User: A lone tyrosine stands out in a largely helical patch of Dictyostelium profilin, an actin-binding protein. I have an 84-residue minibinder to consider against it.

Target: MQMIDAEIIKKCEYMDNEASLCFLLIKDDNIVYKSKSFLLLDSDILQFKELFTAFNQGQLLSINNAPFSVDEKDNVENNYFTGKDNNGNIIHIKETLGFIFVVIVSPDSSLKRKEILELAHNLIEVK

Starting binder: MKLSKKEQKEIADQAFEILKKAKDFDDFKFRIKEKFGDEFLEYFEIIETDAFKMKKSAKKSGSDDSILRIIFMLMLAKIFNILQ

In silico complex, binder last:
Amino acid sequence: MQMIDAEIIKKCEYMDNEASLCFLLIKDDNIVYKSKSFLLLDSDILQFKELFTAFNQGQLLSINNAPFSVDEKDNVENNYFTGKDNNGNIIHIKETLGFIFVVIVSPDSSLKRKEILELAHNLIEVK
Amino acid sequence: MKLSKKEQKEIADQAFEILKKAKDFDDFKFRIKEKFGDEFLEYFEIIETDAFKMKKSAKKSGSDDSILRIIFMLMLAKIFNILQ
């Protein structure tokens, strides 16, 4: 029996196909959806869960061999981290309802904390 | 003319409300021209077909207006950055 709501998958496909959003959705250490532009090694998946259980300030995440330096931003209230790579690209990492939602944006992106939290809420918490 | 990120967001929010109410892309184009004049029409003409495709796909996918608004904002921001 599938445990993932089919509506979540349809919303992911919409964001991937219509906005070319670079994102990853994980539930229980399994990829629920990986957008076409999100490059990921299988070994990278465990880093996101570990981030929420054992974070160190300035910790490096390796995403497809690209390092992101992660700063805790609002973990206590929103289970949310951000990080940057060497080019100024920003990784946003949000946990809710056992899902981990990851978005990578360019430094010029209009997607900030508010928009990422809104996407996570509407993707995962709203039917 | 160069728009701040705040100005781009405000224009995008206003244009999104027009997109929600427009019957088709010709109606959208007319309303955008009426609201913003010809200066910004070039930006919206690039995305008119895609905007209505997005609107239809949001309904099919079960996505609410919040996701559609954010995706529309991203499309416009790209266009503003290219044409400025």
């Amino acid at each position: 029996m599938q445990m993932i709501d089919a509506e979540i998958i349809k919303k992911c496909e919409y964001m991937d196909n219509e906005a070319s959003l670079c994102f990853l959705l994980i539930k229980d250490d399994n990829i629920v959806y990986k957008s076409k532009s999100f490059l990921l090694l299988d070994s990278d998946i465990l880093q996101f869960k570990e981030l929420f259980t054992a974070f160190n300030q300035g910790q490096l995440l390796s995403i497809n061999n690209a390092p992101f330096s992660v700063d805790e931003k609002d973990n206590v209230e929103n289970n949310y981290f951000t990080g940057k790579d060497n080019n100024g690209n920003i990784i946003h990492i949000k946990e809710t309802l056992g899902f981990i939602f990851v978005v990578i944006v360019s430094p010029d992106s209009s997607l900030k904390r508010k928009e990422i939290l809104e996407l996570a809420h509407n993707l995962i918490e709203v039917k | 003319m160069k728009l701040s990120k705040k100005e781009q967001k405000e224009i995008a929010d206003q244009a999104f409300e027009i997109l929600k109410k427009a019957k088709d892309f010709d109606d959208f184009k007319f309303r955008i021209k009426e609201k913003f004049g010809d200066e910004f029409l070039e930006y919206f003409e690039i995305i008119e077909t895609d905007a209505f495709k997005m609107k239809k796909s949001a309904k099919k996918s079960g996505s609410d207006d919040s996701i559609l608004r954010i995706i529309f904002m991203l499309m416009l921001a790209k266009i503003f950055n290219i044409l400025q």

Expert: Every structure and binding outcome here comes from computation, not measurement. The starting binder has no reliable placement on the target.

User: Does L68A, in binder helix 4, raise, lower or preserve binding?

Expert: Leu68 has no dependable contacts to go by. The substitution raises predicted binding greatly, making this mutant the current lead. Ala68 rests against target Tyr14, suggesting that leucine leaves too little room for the ring.

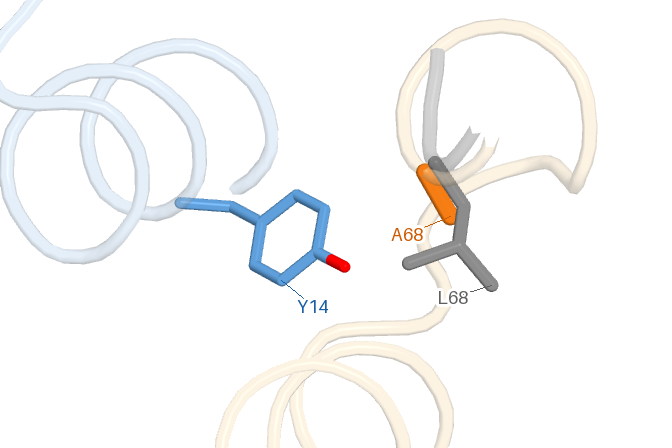
L68A beside target Tyr14, with the old side chain gray, the new one orange and the target blue. The close-ups each come from a single predicted structure, whose polar contacts are dashed; the text goes by what most predictions agree on, which may be fewer bonds.

User: Are M54A, S63I and A68I worth making together?

Expert: Met54 in helix 3, loop residue Ser63 and Ala68 all touch target Tyr14. Probably not: predicted binding falls sharply, and no clear pose remains. Isoleucine at 68 may crowd the ring, though its effect is not isolated.

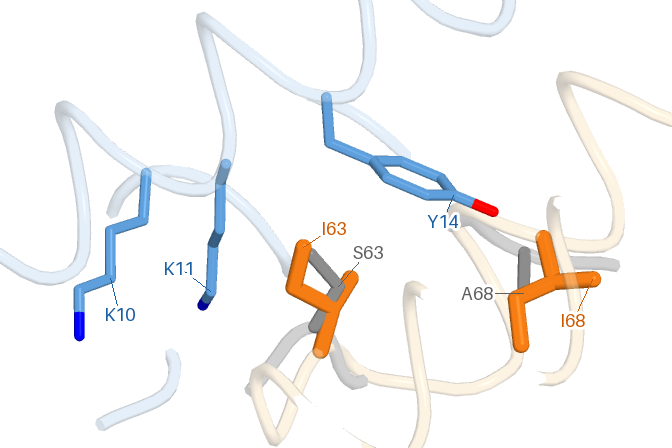
S63I and A68I with target Lys10, Lys11 and Tyr14.

User: Would S57R, S61N and I71A mature affinity?

Expert: In helix 3, Ser57 touches target Tyr14 and hydrogen-bonds to Glu18, while Ser61 only grazes the surface. Ile71 in helix 4 covers target Tyr14, Glu18 and Ala19. No, predicted affinity erodes. Arg57 lacks the hydrogen bond and Ala71 meets only target Tyr14 and Met15, so losing hold of Glu18 may be the cost.

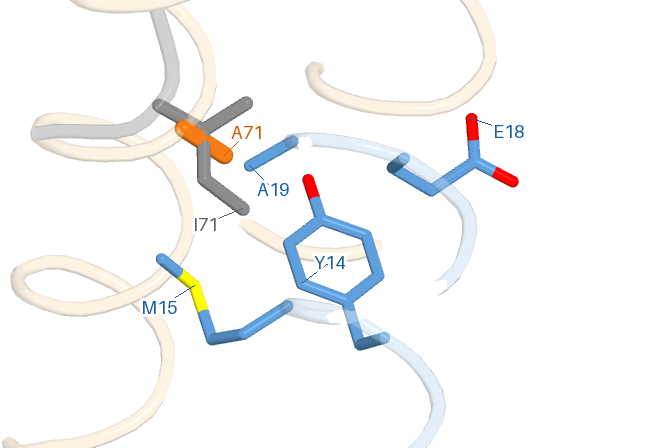
I71A with target Tyr14, Met15, Glu18 and Ala19.

User: What do M54W, A58M and L74I do to binding?

Expert: Met54 and Ala58 lie against target Tyr14, and Leu74 against target Leu111. Predicted binding drops steeply, with no settled pose. Two larger side chains beside the tyrosine plausibly overfill the space.

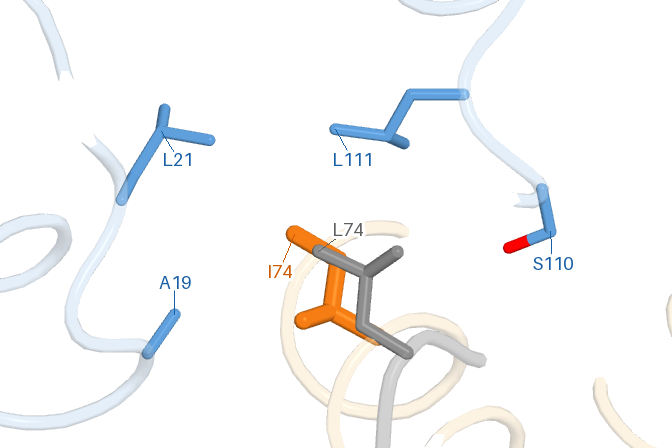
L74I with target Ala19, Leu21, Ser110 and Leu111.

User: I'm thinking about I67L in helix 4. Worth it?

Expert: Ile67 spans two target helices, touching Lys11, Tyr14, Met15, Leu119 and Asn122. Probably not; a large loss is predicted. Leu67 no longer reaches target Leu119 or Asn122, and binder Asp64 and Ser66 also leave that asparagine. The side chains are equal in size, so the branching likely matters.

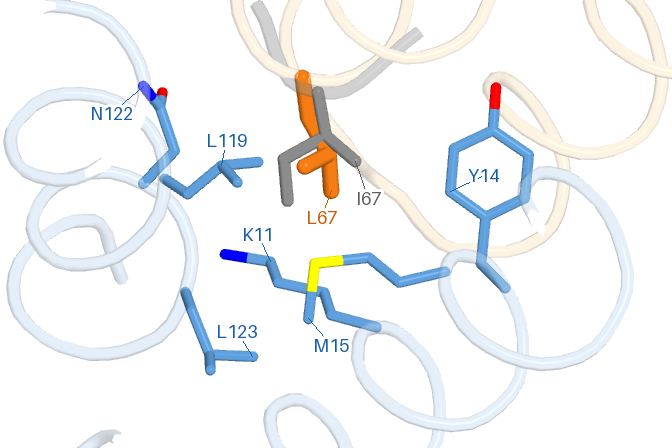
I67L with target Lys11, Tyr14, Met15, Leu119 and Asn122.

User: Is D13H an affinity-maturing change?

Expert: Asp13, in binder helix 1, has no lasting target contact. No, computed affinity falls heavily and the placement becomes uncertain. The contacts do not explain this.

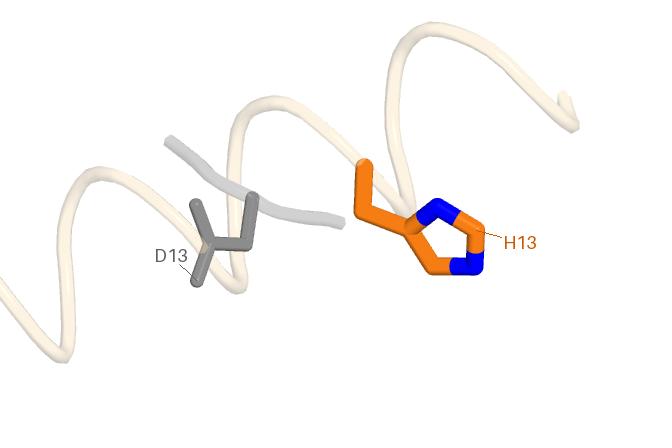
D13H, overlaid on the earlier pose.

User: Does M54A alone raise, lower or preserve binding?

Expert: Met54 leans on target Tyr14 and hydrogen-bonds to it through the binder backbone. The substitution lowers predicted binding greatly, leaving no trustworthy pose. The current lead seems to need methionine's packing around the ring.

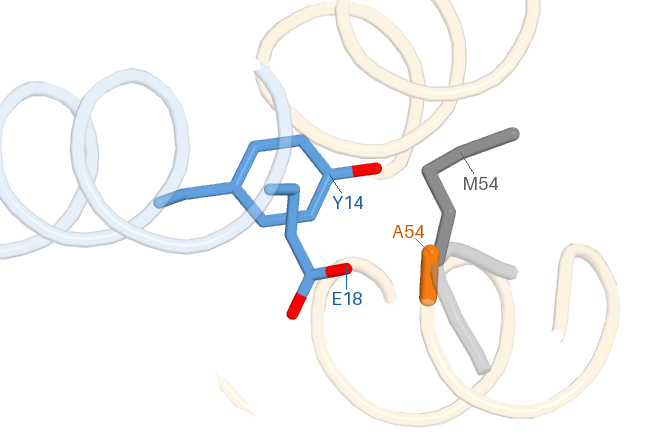
M54A on the earlier pose, with target Tyr14 and Glu18.

User: Is I71V worth a try?

Expert: Ile71 contacts target Tyr14, Glu18 and Ala19. Probably not; binding is predicted to fall. Val71 keeps those partners, but with one carbon fewer it may fit less snugly here.

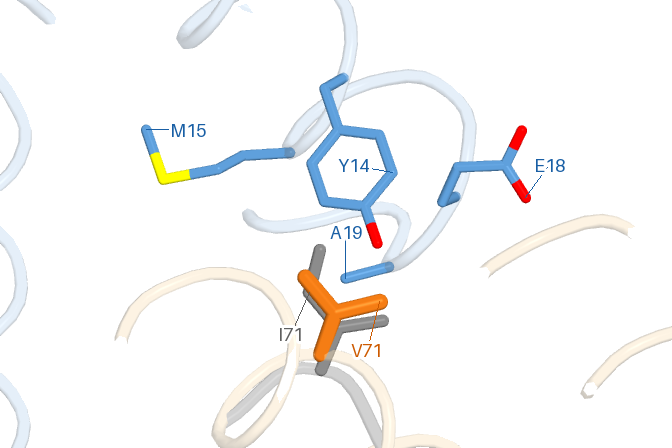
I71V with target Tyr14, Met15, Glu18 and Ala19.

User: Would K9A, R69Q and A77D improve affinity?

Expert: Lys9 in helix 1 bonds to the backbone of target Ser110 and pairs with Glu115. In helix 4, Arg69 pairs with target Glu118 and Ala77 skims target Ser110. No, predicted affinity erodes badly. Asp77 gains hydrogen bonds to that serine, but both salt bridges vanish, probably a poor trade on an acidic surface.

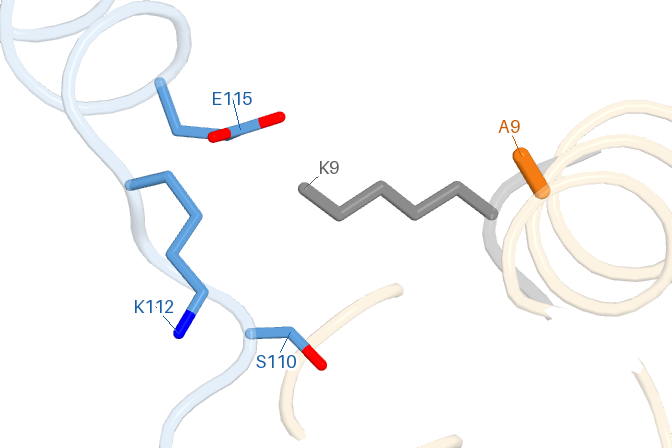
K9A with target Ser110, Lys112 and Glu115.

User: Which way do S57N, D64E and M75K move binding?

Expert: Ser57 hydrogen-bonds to target Glu18, which Met75 just brushes, and loop residue Asp64 touches target Asn122. Predicted binding rises, and this becomes the current lead. Asn57 keeps the hydrogen bond, Glu64 has no stable contact, and Lys75 engages both the charge and the backbone of target Glu18. The lysine is a plausible cause, but is never tested alone.

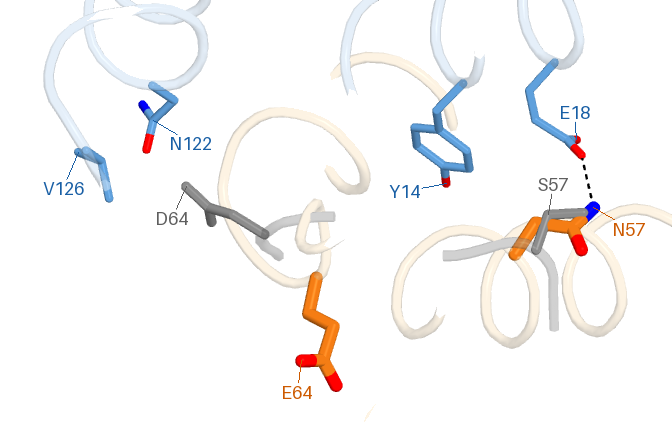
S57N and D64E with target Tyr14, Glu18, Asn122 and Val126.

User: Are A58F, S61I and R69L worthwhile?

Expert: Ala58 and Ser61 flank target Tyr14, with Ser61 also on target Lys10, and Arg69 pairs with target Glu118. Probably not; modelled binding plunges and no pose is reliable. Crowding the ring and removing the charge could both contribute.

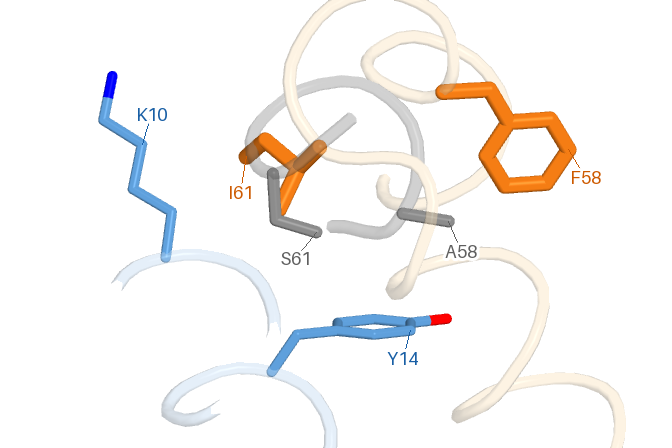
S61I and A58F on the earlier pose, with target Lys10 and Tyr14.

User: Do K5F, M54I and A68R count as affinity-maturing?

Expert: Lys5 in helix 1 bonds to the backbone of target Asp108. Met54 and Ala68 border target Tyr14, and Met54 also reaches target Glu18. No, expected affinity is far lower, without a defined pose. Phenylalanine cannot replace lysine's hydrogen bond, and arginine is probably too large at 68.

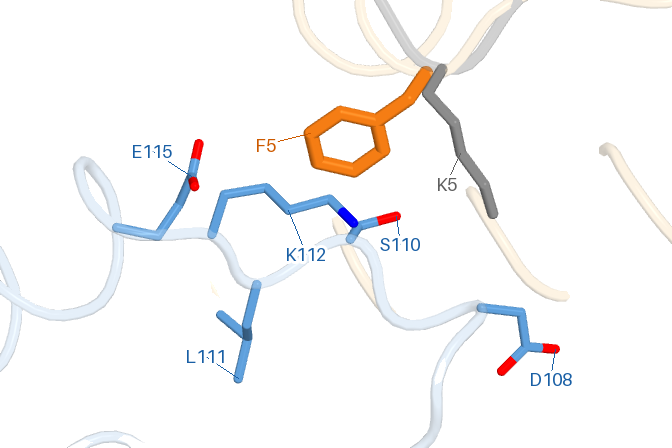
K5F on the earlier pose, with target Asp108, Ser110 and Lys112.

User: Do A58T, S61T and S63E raise, lower or preserve binding?

Expert: All three existing residues are small and touch target Tyr14. Predicted binding is much lower, and the binder finds no convincing position. Branched threonines may pinch the ring, or the new charge may fit poorly.

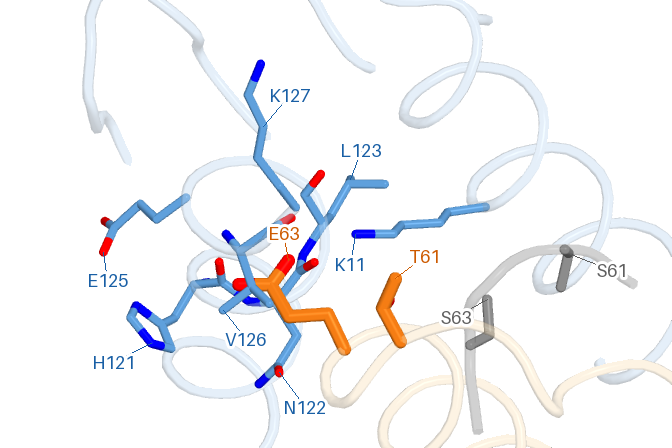
S63E and S61T on the earlier pose, with target Lys11, Asn122 and Val126.

User: How about K5R, I70V and I71V? Worth it?

Expert: Lys5 holds the backbone of target Asp108, Ile70 lies across target Glu115, Glu118 and Leu119, and Ile71 covers target Tyr14, Met15, Glu18 and Ala19. Probably not; a steep fall is predicted, with the pose unresolved. Trimming adjacent isoleucines may loosen the middle of the interface.

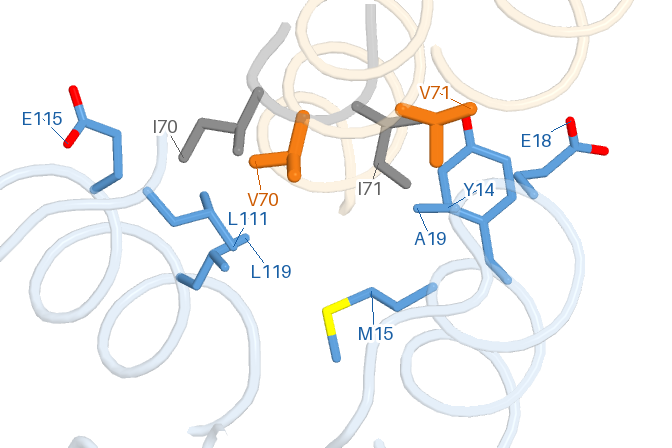
I71V and I70V on the earlier pose, with target Tyr14, Met15, Glu115 and Leu119.

User: Would A58G mature affinity?

Expert: Ala58 sets its methyl against target Tyr14. No, predicted affinity declines. Gly58 loses that contact, Met54 leaves the tyrosine, and Asn57 drops its bond to target Glu18, while Ser63 finds new partners. The methyl may both seat helix 3 and keep it helical.

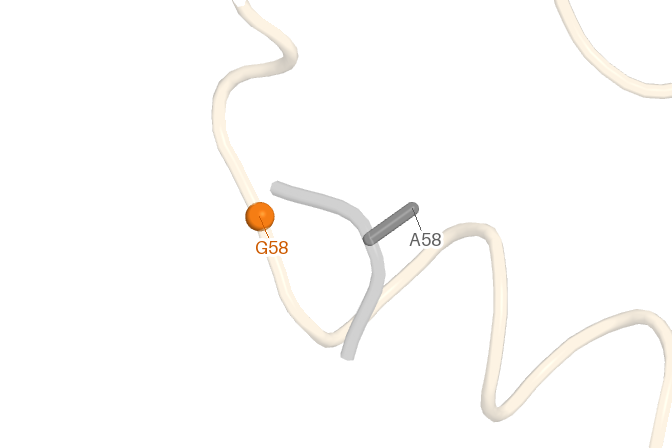
A58G, with the earlier binder laid onto the new pose.

User: What effect does S66P have on binding?

Expert: Ser66 hydrogen-bonds to target Glu118 and Asn122. Predicted binding is roughly preserved, and the current lead stays. Pro66 still touches the asparagine but makes neither bond, so these appear dispensable. Proline is also often tolerated near the start of a helix.

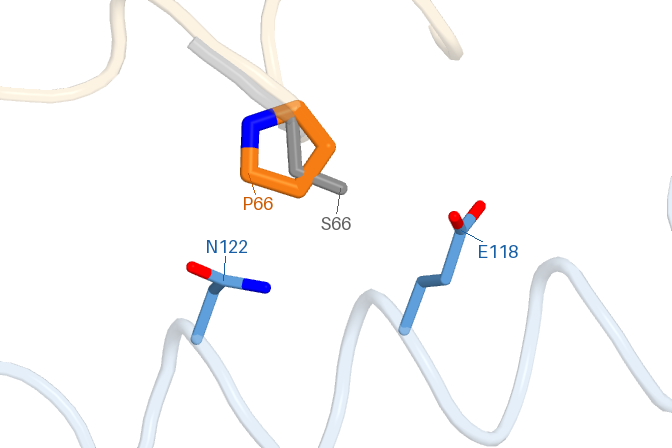
S66P with target Glu118 and Asn122.

User: Is combining M54A, S63I and I71V worth it?

Expert: Met54, Ser63 and Ile71 all contact target Tyr14, and the first and third also meet target Glu18. Probably, yes: a gain is predicted, and this becomes the current lead. Ala54 keeps the backbone bond to the tyrosine, Val71 keeps its partners, and Ile63 lies against target Lys11 and Tyr14.

M54A and I71V each hurt alone in an earlier lead, so context matters. Ile63's added packing or the previously acquired Lys75 may compensate, but no mutant separates these possibilities.

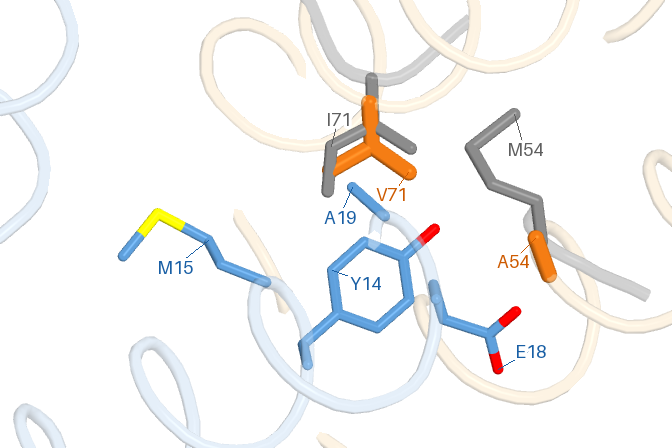
I71V and M54A with target Tyr14, Met15, Glu18 and Ala19.

User: Would I70A be considered affinity-maturing?

Expert: Ile70 nestles among target Glu115, Glu118 and Leu119. No, computed affinity erodes severely. Ala70 scarcely reaches the leucine, Arg69 loses its salt bridge, and Lys9 parts from target Ser110. Isoleucine's bulk apparently steadies the polar contacts around it.

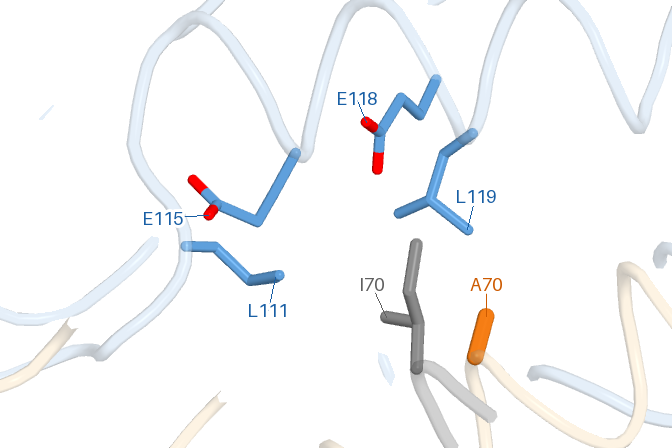
I70A with target Leu111, Glu115, Glu118 and Leu119.

User: Do I63V, S66E and A77S raise, lower or preserve binding?

Expert: Ile63 touches target Lys11 and Tyr14, Ser66 bonds to target Asn122, and Ala77 grazes target Ser110. Predicted binding is about level, so the current lead stands. Val63 keeps both partners, Glu66 loses the hydrogen bond, and Ser77 gains one to the serine. These peripheral changes may be minor or may cancel.

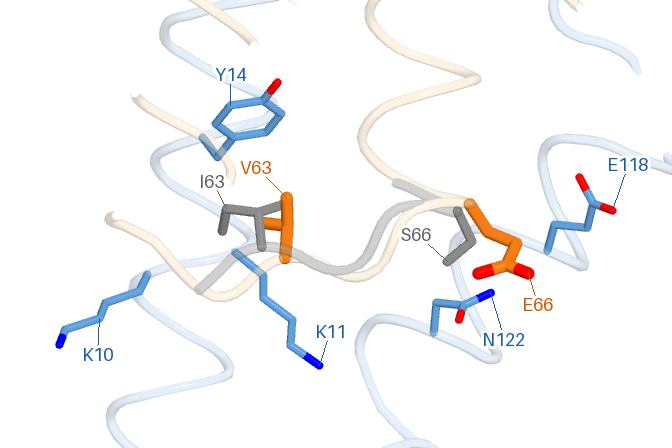
I63V and S66E with target Lys11, Tyr14, Glu118 and Asn122.

User: Which design is best overall, and what does this target want?

Expert: The best carries M54A, S57N, S63I, D64E, L68A, I71V and M75K. It has a confidently modelled interface and is predicted to bind far better than the start.

Its sequence: MKLSKKEQKEIADQAFEILKKAKDFDDFKFRIKEKFGDEFLEYFEIIETDAFKAKKNAKKSGIEDSIARIVFMLKLAKIFNILQ

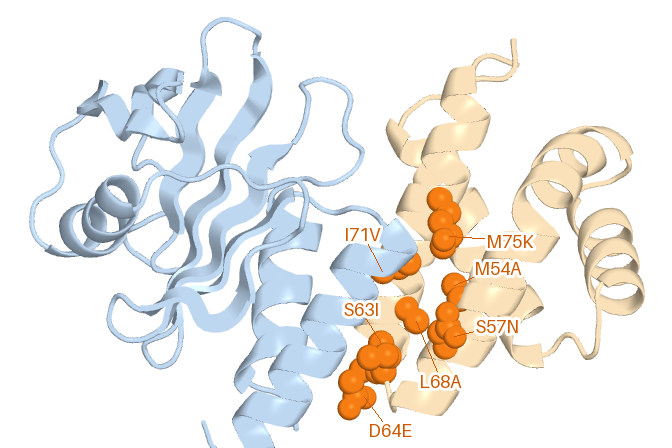
The final complex, with the target pale blue, the binder pale orange and the changed side chains as orange spheres.

The predictions favor a hydrophobic face on helix 4. Ile67 bridges the two target helices, Ile70 covers target Leu119, Val71 meets target Tyr14 and Met15, and Leu74 reaches target Leu111. Around the tyrosine they favor alanine at binder positions 58 and 68, with isoleucine or valine fitting at 63. Smaller residues at 54 and 71 succeed only in combination with other changes.

Positive side chains suit the acidic rim: binder Lys9, Arg69 and Lys75 pair with target Glu115, Glu118 and Glu18 respectively, while position 66 is permissive. The predictions argue against bulk at 58 or 68, glycine at 58, leucine at 67, a shorter side chain at 70 and stripping the salt bridges, though some of those warnings rest on combined substitutions.